Tuning a minibinder against prefoldin subunit alpha

The target is prefoldin subunit alpha from Candidatus Verstraetearchaeota.

Target sequence: MSSSPRPTKPLTPKEELDPLLVEFSNLKAYADVLRQQIEFTTGALAELTLSKASLYEIKNREGKAETLIHIGAGNYIKAFLQDVKTVVVGVGSGISIEKSIDTAISDIEDRIKKAQMQISSLQNQYLQVAARLDQLQVRIDQLYSQIEVSNRTPK

Starting binder: QETVGEAENEEEARRIIEAAIAAVKASGEANRVYVLKLRYKDKDGKDVVTILLIKATENPDGSIKYRFRMVILSKQ

This is the structural model for those sequences.
């Protein structure tokens, strides 16, 4: 445990600058983590949203449709859905579970709600961090300008 | 956000899709997912649904990246 005496006089611009630069660096790193989490969760939401819309339409067509399957490199083949009643759902680690279309849609709706809530929470945290970073940037710029003026007109 | 629409034919459907993409880009919003479900008849009179997904994500420099996915379902 270390106890430093508090300054008995106002900090110089250079002394005020150092802790602000540390805070800025730490918050910048945290903002990057939040941005990556938002991007990942938005990607998951996109996949869930497309899956739900597709399954709902397949259900409305009573499991019968012609569709296109992407086989890589922008190439597609036609496929015919004959009587789709179930969905094979990946649950991680290379394991899949078969569910009815209705159960799969219900599970996807729950996951969409959770993803939307997560994105909203992360966006709020990101906005708070971004606002603090903006405040720090303004103050850091002011301190650099004060230092620059002092260097031009030495006493 | 989900939008459902109808078109008379493939050409009108294409124009609606292009307009929807343009509207999403004009909004300038990031970290959003949009879906358009569009019903129309092809040249043979078959009922077709095109499901267009638009994903908007923010790049580190603040610009917005768009990715598109499409599922097409038609009556056999």

All structures and binding changes here are computed predictions, not experimental observations.

The first variant is E58L+P60A. Binder E58, on strand 3, grazes target R35, and P60, in the following loop, rests against it. Predicted affinity rises, and both mutations are kept. L58 makes a backbone hydrogen bond to R35, while A60 only brushes target D32 and R35. Removing proline may let the backbone settle, though neither mutation is tested alone.

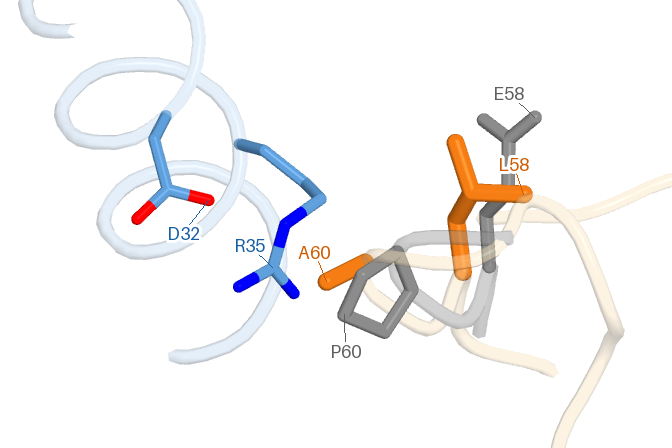
E58L+P60A beside target D32 and R35, with old side chains gray, new ones orange and target residues blue. Each close-up shows one of several predicted models, with close polar atoms joined by dashes; a bond that most other predictions lack is treated as absent in the text.

Next comes K55T+S74V. Binder K55, on strand 3, lies against target T42 and A46, and S74, on strand 4, hydrogen-bonds backbone to backbone with target E66. Predicted affinity falls. V74 preserves that bond, but T55 keeps only A46, and binder K46 loses its salt bridge to E66. Either loss could contribute.

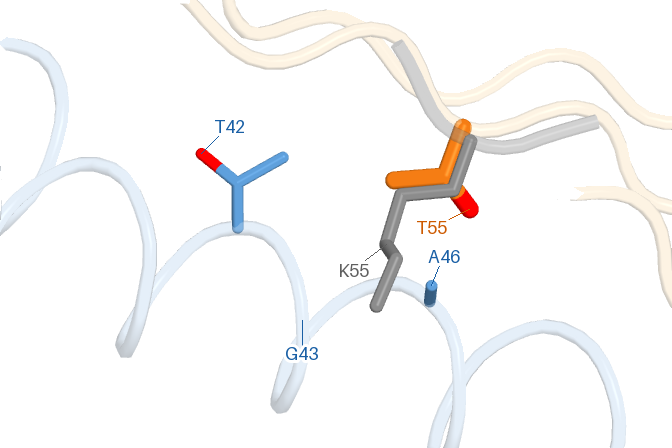
K55T with target T42, G43 and A46.

In V49A+L53V+K75D, binder V49 on strand 3 touches target E57, its strand neighbor L53 covers target A46, T49 and L50, and loop residue K75 skims target R61 and E66. The combination is predicted to improve binding and is carried forward. A49 retains E57, V53 retains A46 and L50, and D75 forms a salt bridge with R61, which also gains a backbone hydrogen bond involving binder D47. Swapping a positive charge for a negative one beside arginine plausibly helps.

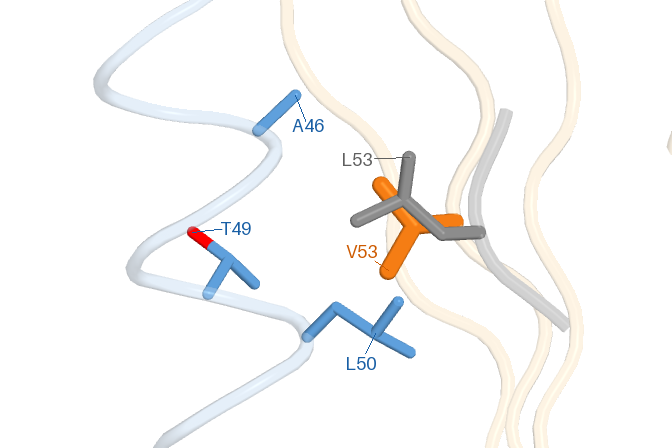
L53V with target A46, T49 and L50.

A49P+R69Q alters the alanine by target E57 and a strand 4 arginine that pairs with target E47 and leans on L50. Predicted affinity decreases sharply, and the binder cannot be placed reliably. Proline may disrupt the strand's hydrogen bonding, and glutamine cannot form the salt bridge.

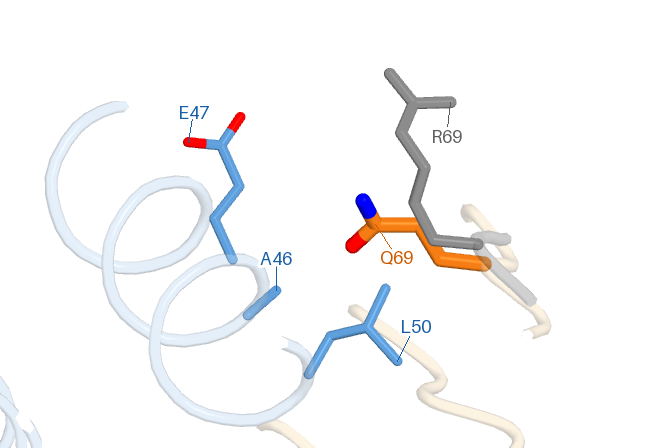
R69Q with target A46, E47 and L50.

R32M+R39Q+D75F replaces three charged binder residues. On strand 2, R32 grazes target T42 and R39 pairs with target E57, while D75 pairs with target R61. The change is computed to be unfavorable. M32 remains marginal, Q39 hardly reaches E57, and F75 lies against target R61 and A65. The new packing apparently cannot repay the lost salt bridges.

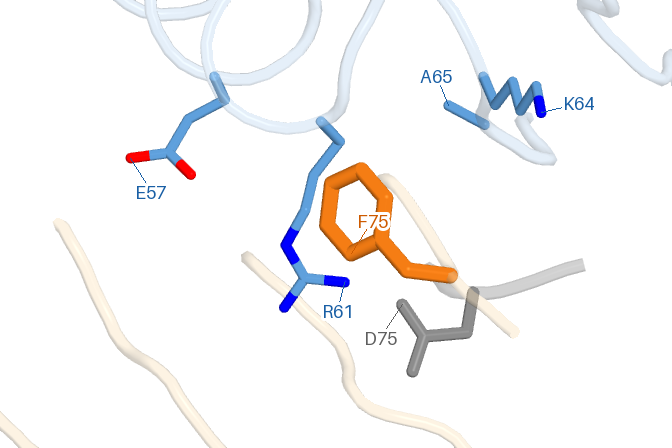
D75F with target E57, R61, K64 and A65.

V35Q+L73K changes a strand 2 valine touching target T49 and a strand 4 leucine nestled against target E57, I58 and A65. Predicted affinity falls steeply, and no dependable binding arrangement emerges. Both sites probably prefer nonpolar side chains, since burying polar groups means stripping away their water.

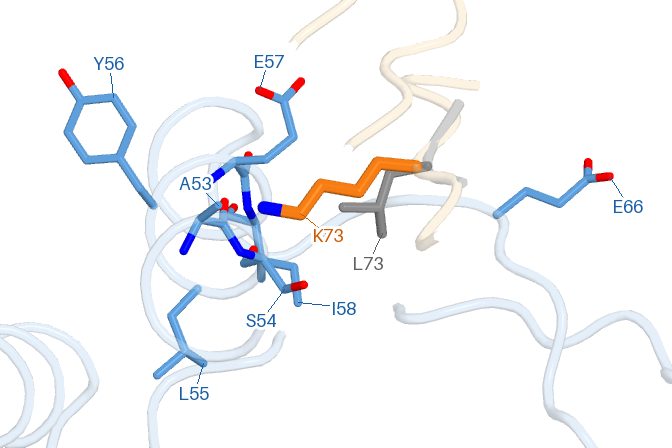
L73K, with the variant overlaid on the earlier design's pose, near target A53, S54, E57 and I58.

V53L+R67T+D75K restores two starting residues and replaces R67, on strand 4, which has no consistent partner. Binder V53 touches target A46 and L50, and D75 pairs with target R61. This is predicted to impair binding severely. L53 regains target T49 and T67 stays out of contact, but K75 cannot pair with R61, and binder K65 loses its salt bridge to target E39. Charge at 75 is again a likely factor.

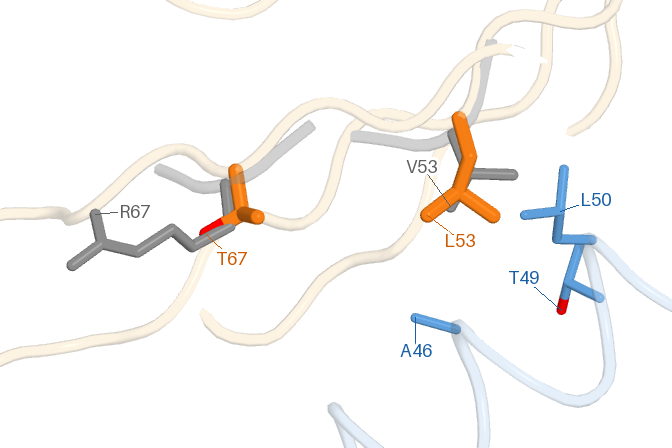
V53L+R67T with target A46, T49 and L50.

I51H+K55Y+Q76F introduces three rings. Binder I51, on strand 3, touches target A53 and S54, and K55 spans target T42, G43 and A46. Terminal Q76 meets target A65 and hydrogen-bonds to the L81 backbone. Predicted affinity is essentially unchanged, so the best design so far stands. H51 trades S54 for E57, Y55 keeps the lysine's partners, and F76 spreads over target K64 to E66 and F80 to Q82. That wider contact may merely offset losses such as the hydrogen bond.

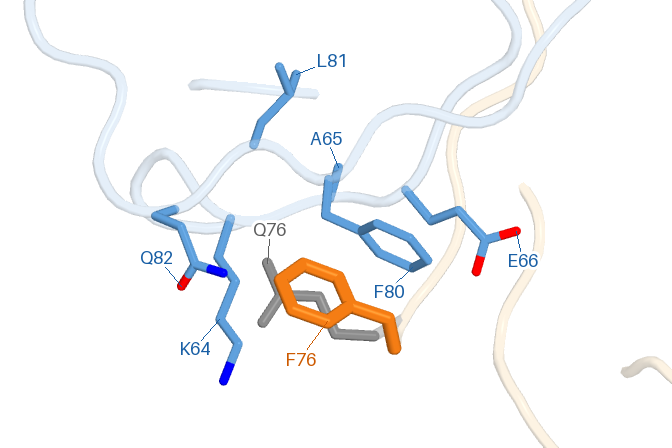
Q76F with target K64, A65, E66, F80, L81 and Q82.

V53E+K55R+S74E acts on the binder's valine over target A46 and L50, the neighboring lysine, and the serine bonded to target E66. Predicted affinity decreases greatly. R55 gains a salt bridge with target E47, but E53 puts a charge against nonpolar side chains, and E74, though still backbone-bonded, sits near the like-charged E66. Those mismatches probably outweigh the gains.

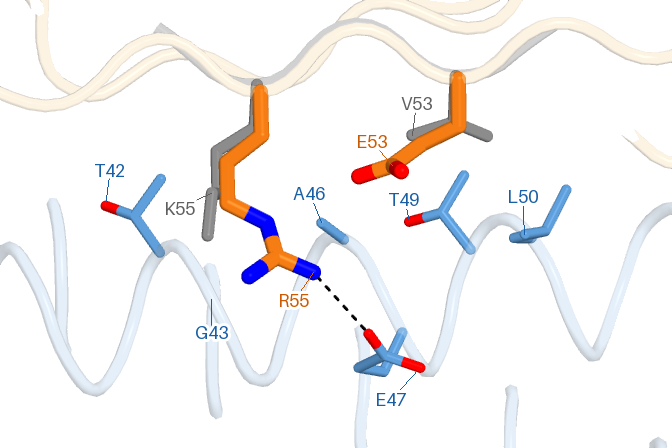
K55R+V53E with target T42, G43, A46, E47, T49 and L50.

V35L+K55T revisits binder V35, against target T49, and K55, against target T42, G43 and A46. Predicted affinity increases, making this the best design so far. L35 reaches target A53 as well as T49, and T55 holds T42 and A46. The longer leucine may fill spare room along the helix. K55T also appeared in an unfavorable variant, so its own contribution is uncertain.

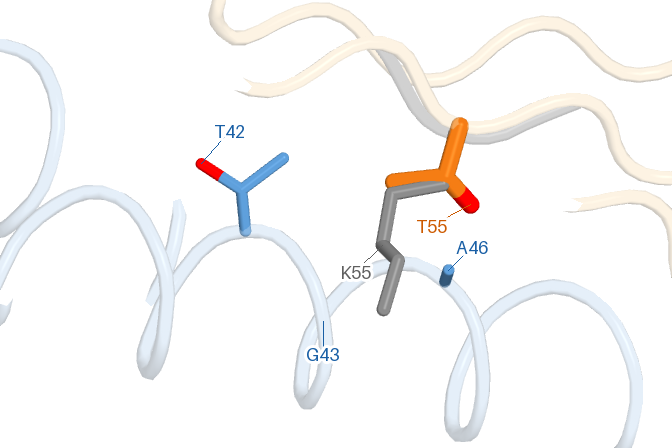
K55T beside target T42, G43 and A46.

R39A+A56Y replaces the binder arginine that pairs with target E57, close to R61, and a strand 3 alanine that grazes target T42. Predicted affinity falls. Neither new residue holds a contact, and binder D47 loses its salt bridge with R61. R39 may support a network of alternating charges.

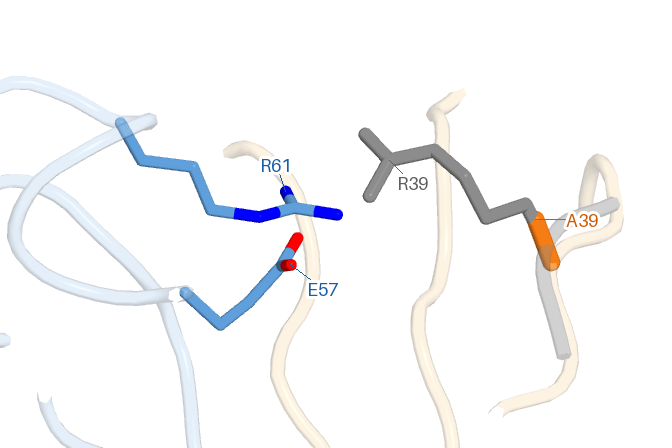
R39A with target E57 and R61.

In N31Y+I51H+V71Y, binder N31 on strand 2 touches target I38, I51 now covers target L50, A53 and S54, and V71 on strand 4 meets L50. The set is computed to be strongly unfavorable. Y31 adds target Q123, Y71 adds S54, and H51 shifts to A53 and E57, while binder T55 and L73 lose target A46 and A65, respectively. Since I51H was tolerated in another combination, crowding by the tyrosines is a possible cause.

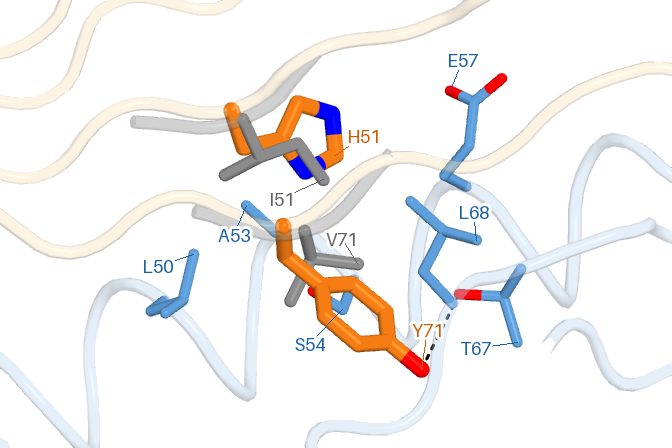
I51H+V71Y with target L50, A53, S54, E57, T67 and L68.

R39D+T55S+Q76F changes the binder's partner for target E57, its threonine on target T42 and A46, and its glutamine by target A65, F80 and L81. Predicted affinity falls dramatically, and the binder's placement becomes uncertain. Q76F was tolerated earlier, so suspicion falls more on D39, which would repel E57, although serine also offers less packing surface.

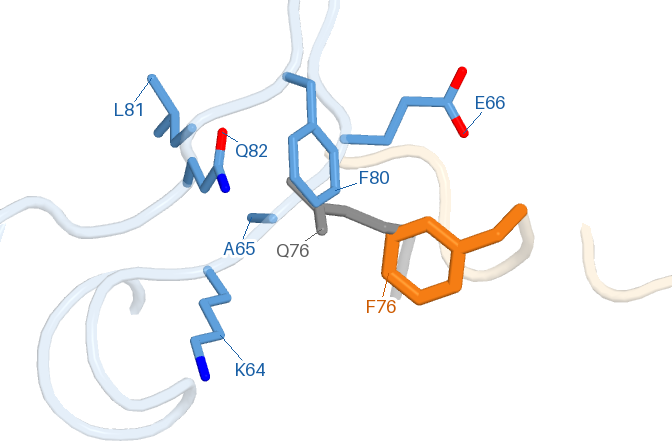
Q76F beside target K64 to E66 and F80 to Q82.

A49D+L73K puts charges at two binder positions touching target E57, with L73 also meeting target I58 and A65. It is predicted to impair binding heavily, again without a trustworthy complex. Aspartate would face a like charge, and both variants containing L73K fare badly, suggesting that 73 needs a hydrophobic side chain.

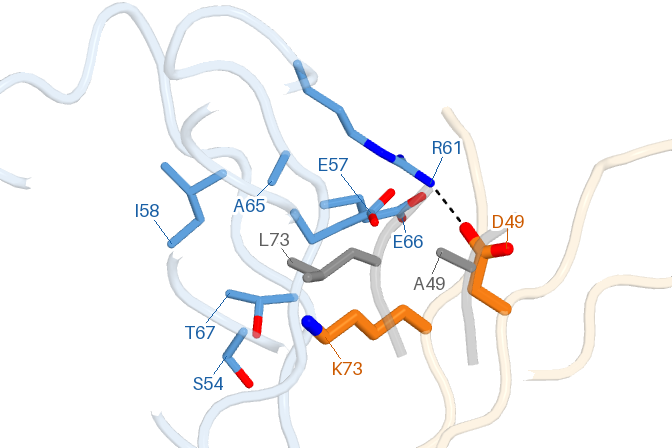
L73K+A49D with target S54, E57, I58, R61, A65, E66 and T67.

A60S+I72T adds hydroxyls where binder A60 brushes target D32 and R35, and where I72, on strand 4, makes a backbone hydrogen bond to target T67. Predicted affinity holds about level, and the variant is not adopted. Both sites keep their contacts, although binder D47 loses its salt bridge to target R61. A backbone bond presumably depends little on the side chain.

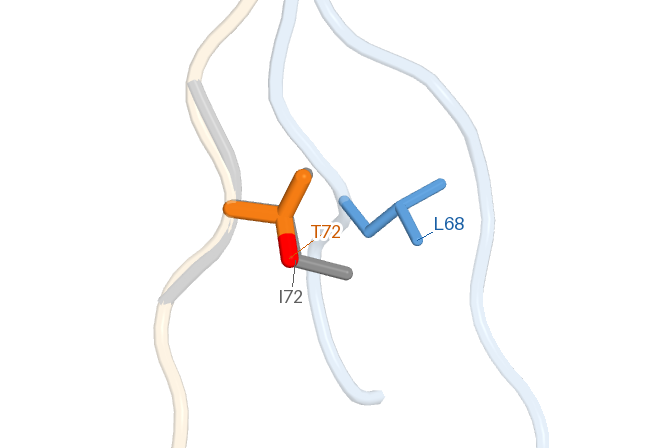
I72T with target L68.

V53Q+N59L+A60D changes the binder's valine on target A46 and L50, plus strand 3 residue N59 and loop residue A60, both grazing target R35. Predicted affinity decreases. L59 makes no lasting contact, while D60 pairs with R35 and binder R67 with target E47. Q53 keeps its partners, but binder L35, I51 and T55 all lose some packing. A polar residue here may unsettle the hydrophobic center.

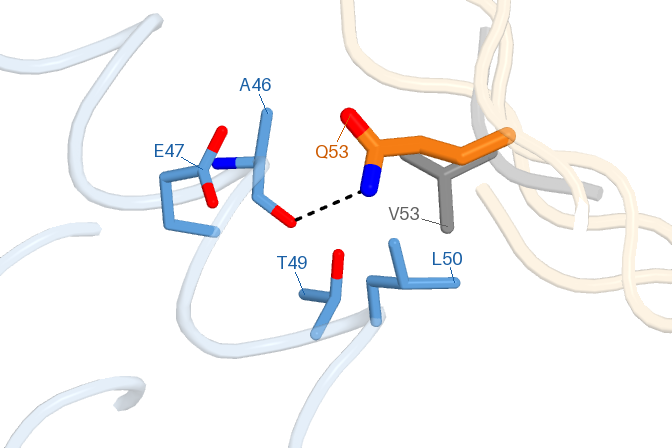
V53Q with target A46, E47, T49 and L50.

R32E+D47L+I51F involves binder R32, lightly touching target T42, D47 on strand 3, bonded to target R61, and I51, over target L50, A53 and S54. The result is computed to be very unfavorable. E32 and L47 sit out of contact, F51 shifts to target A53 and E57, and binder Q76 loses its hydrogen bond. Losing the R61 pairing and forcing in a ring could both contribute.

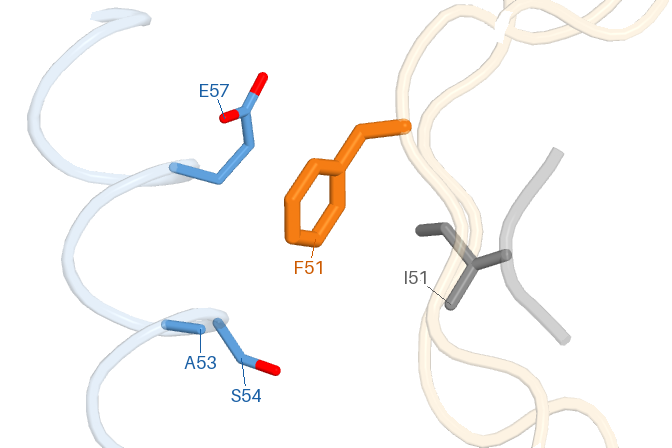
I51F, with the old binder overlaid on the new pose, near target A53, S54 and E57.

L58E+L73F restores the binder's glutamate at the backbone bond to target R35 and enlarges the leucine against target E57, I58 and A65. Predicted affinity hardly moves, and neither mutation is kept. E58 retains the bond, so it does not require leucine. F73 adds target S54, R61 and T67 while binder I51 loses S54, perhaps an even trade.

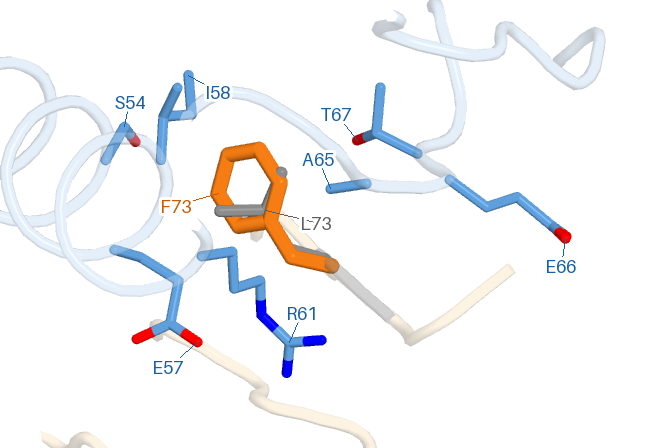
L73F with target S54, E57, I58, R61, A65, E66 and T67.

The best design overall carries V35L+V49A+L53V+K55T+E58L+P60A+K75D. Its predicted affinity is far higher than the starting binder's, and its interface is modelled with confidence.

Final binder: QETVGEAENEEEARRIIEAAIAAVKASGEANRVYLLKLRYKDKDGKDVATILVITATLNADGSIKYRFRMVILSDQ

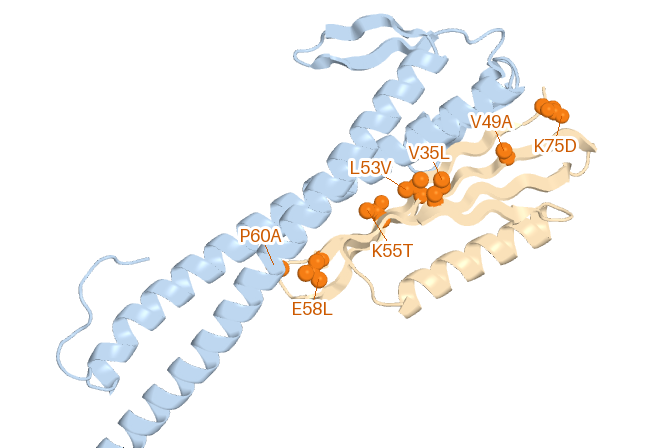
The final complex, with the target pale blue, the binder pale orange and side chains that differ from the start as orange spheres.

The predictions favor a binder whose strands lay a largely nonpolar face along the target helix from I38 to I58. Binder V33, L35, I51, V53 and V71 cover the stretch from target L45 to S54, with T55 and T57 near target T42. Modest aliphatic side chains suit this center, with a small residue at 49 and a larger hydrophobe, leucine or phenylalanine, at 73.

Around that center, the predictions favor matched charges: binder R39 for target E57, R69 for target E47, and aspartates at 47 and 75 for target R61. Backbone hydrogen bonds from binder 58, 72 and 74 hold the edges, and Q76 reaches target F80 and L81. Although mutations were always tested in groups, the pattern argues against polar residues at 35, 53 and 73, proline at 49, acids facing target E57 or E66, and giving up those salt bridges. Added aromatic bulk often makes more contacts, but it never raises predicted affinity in these variants.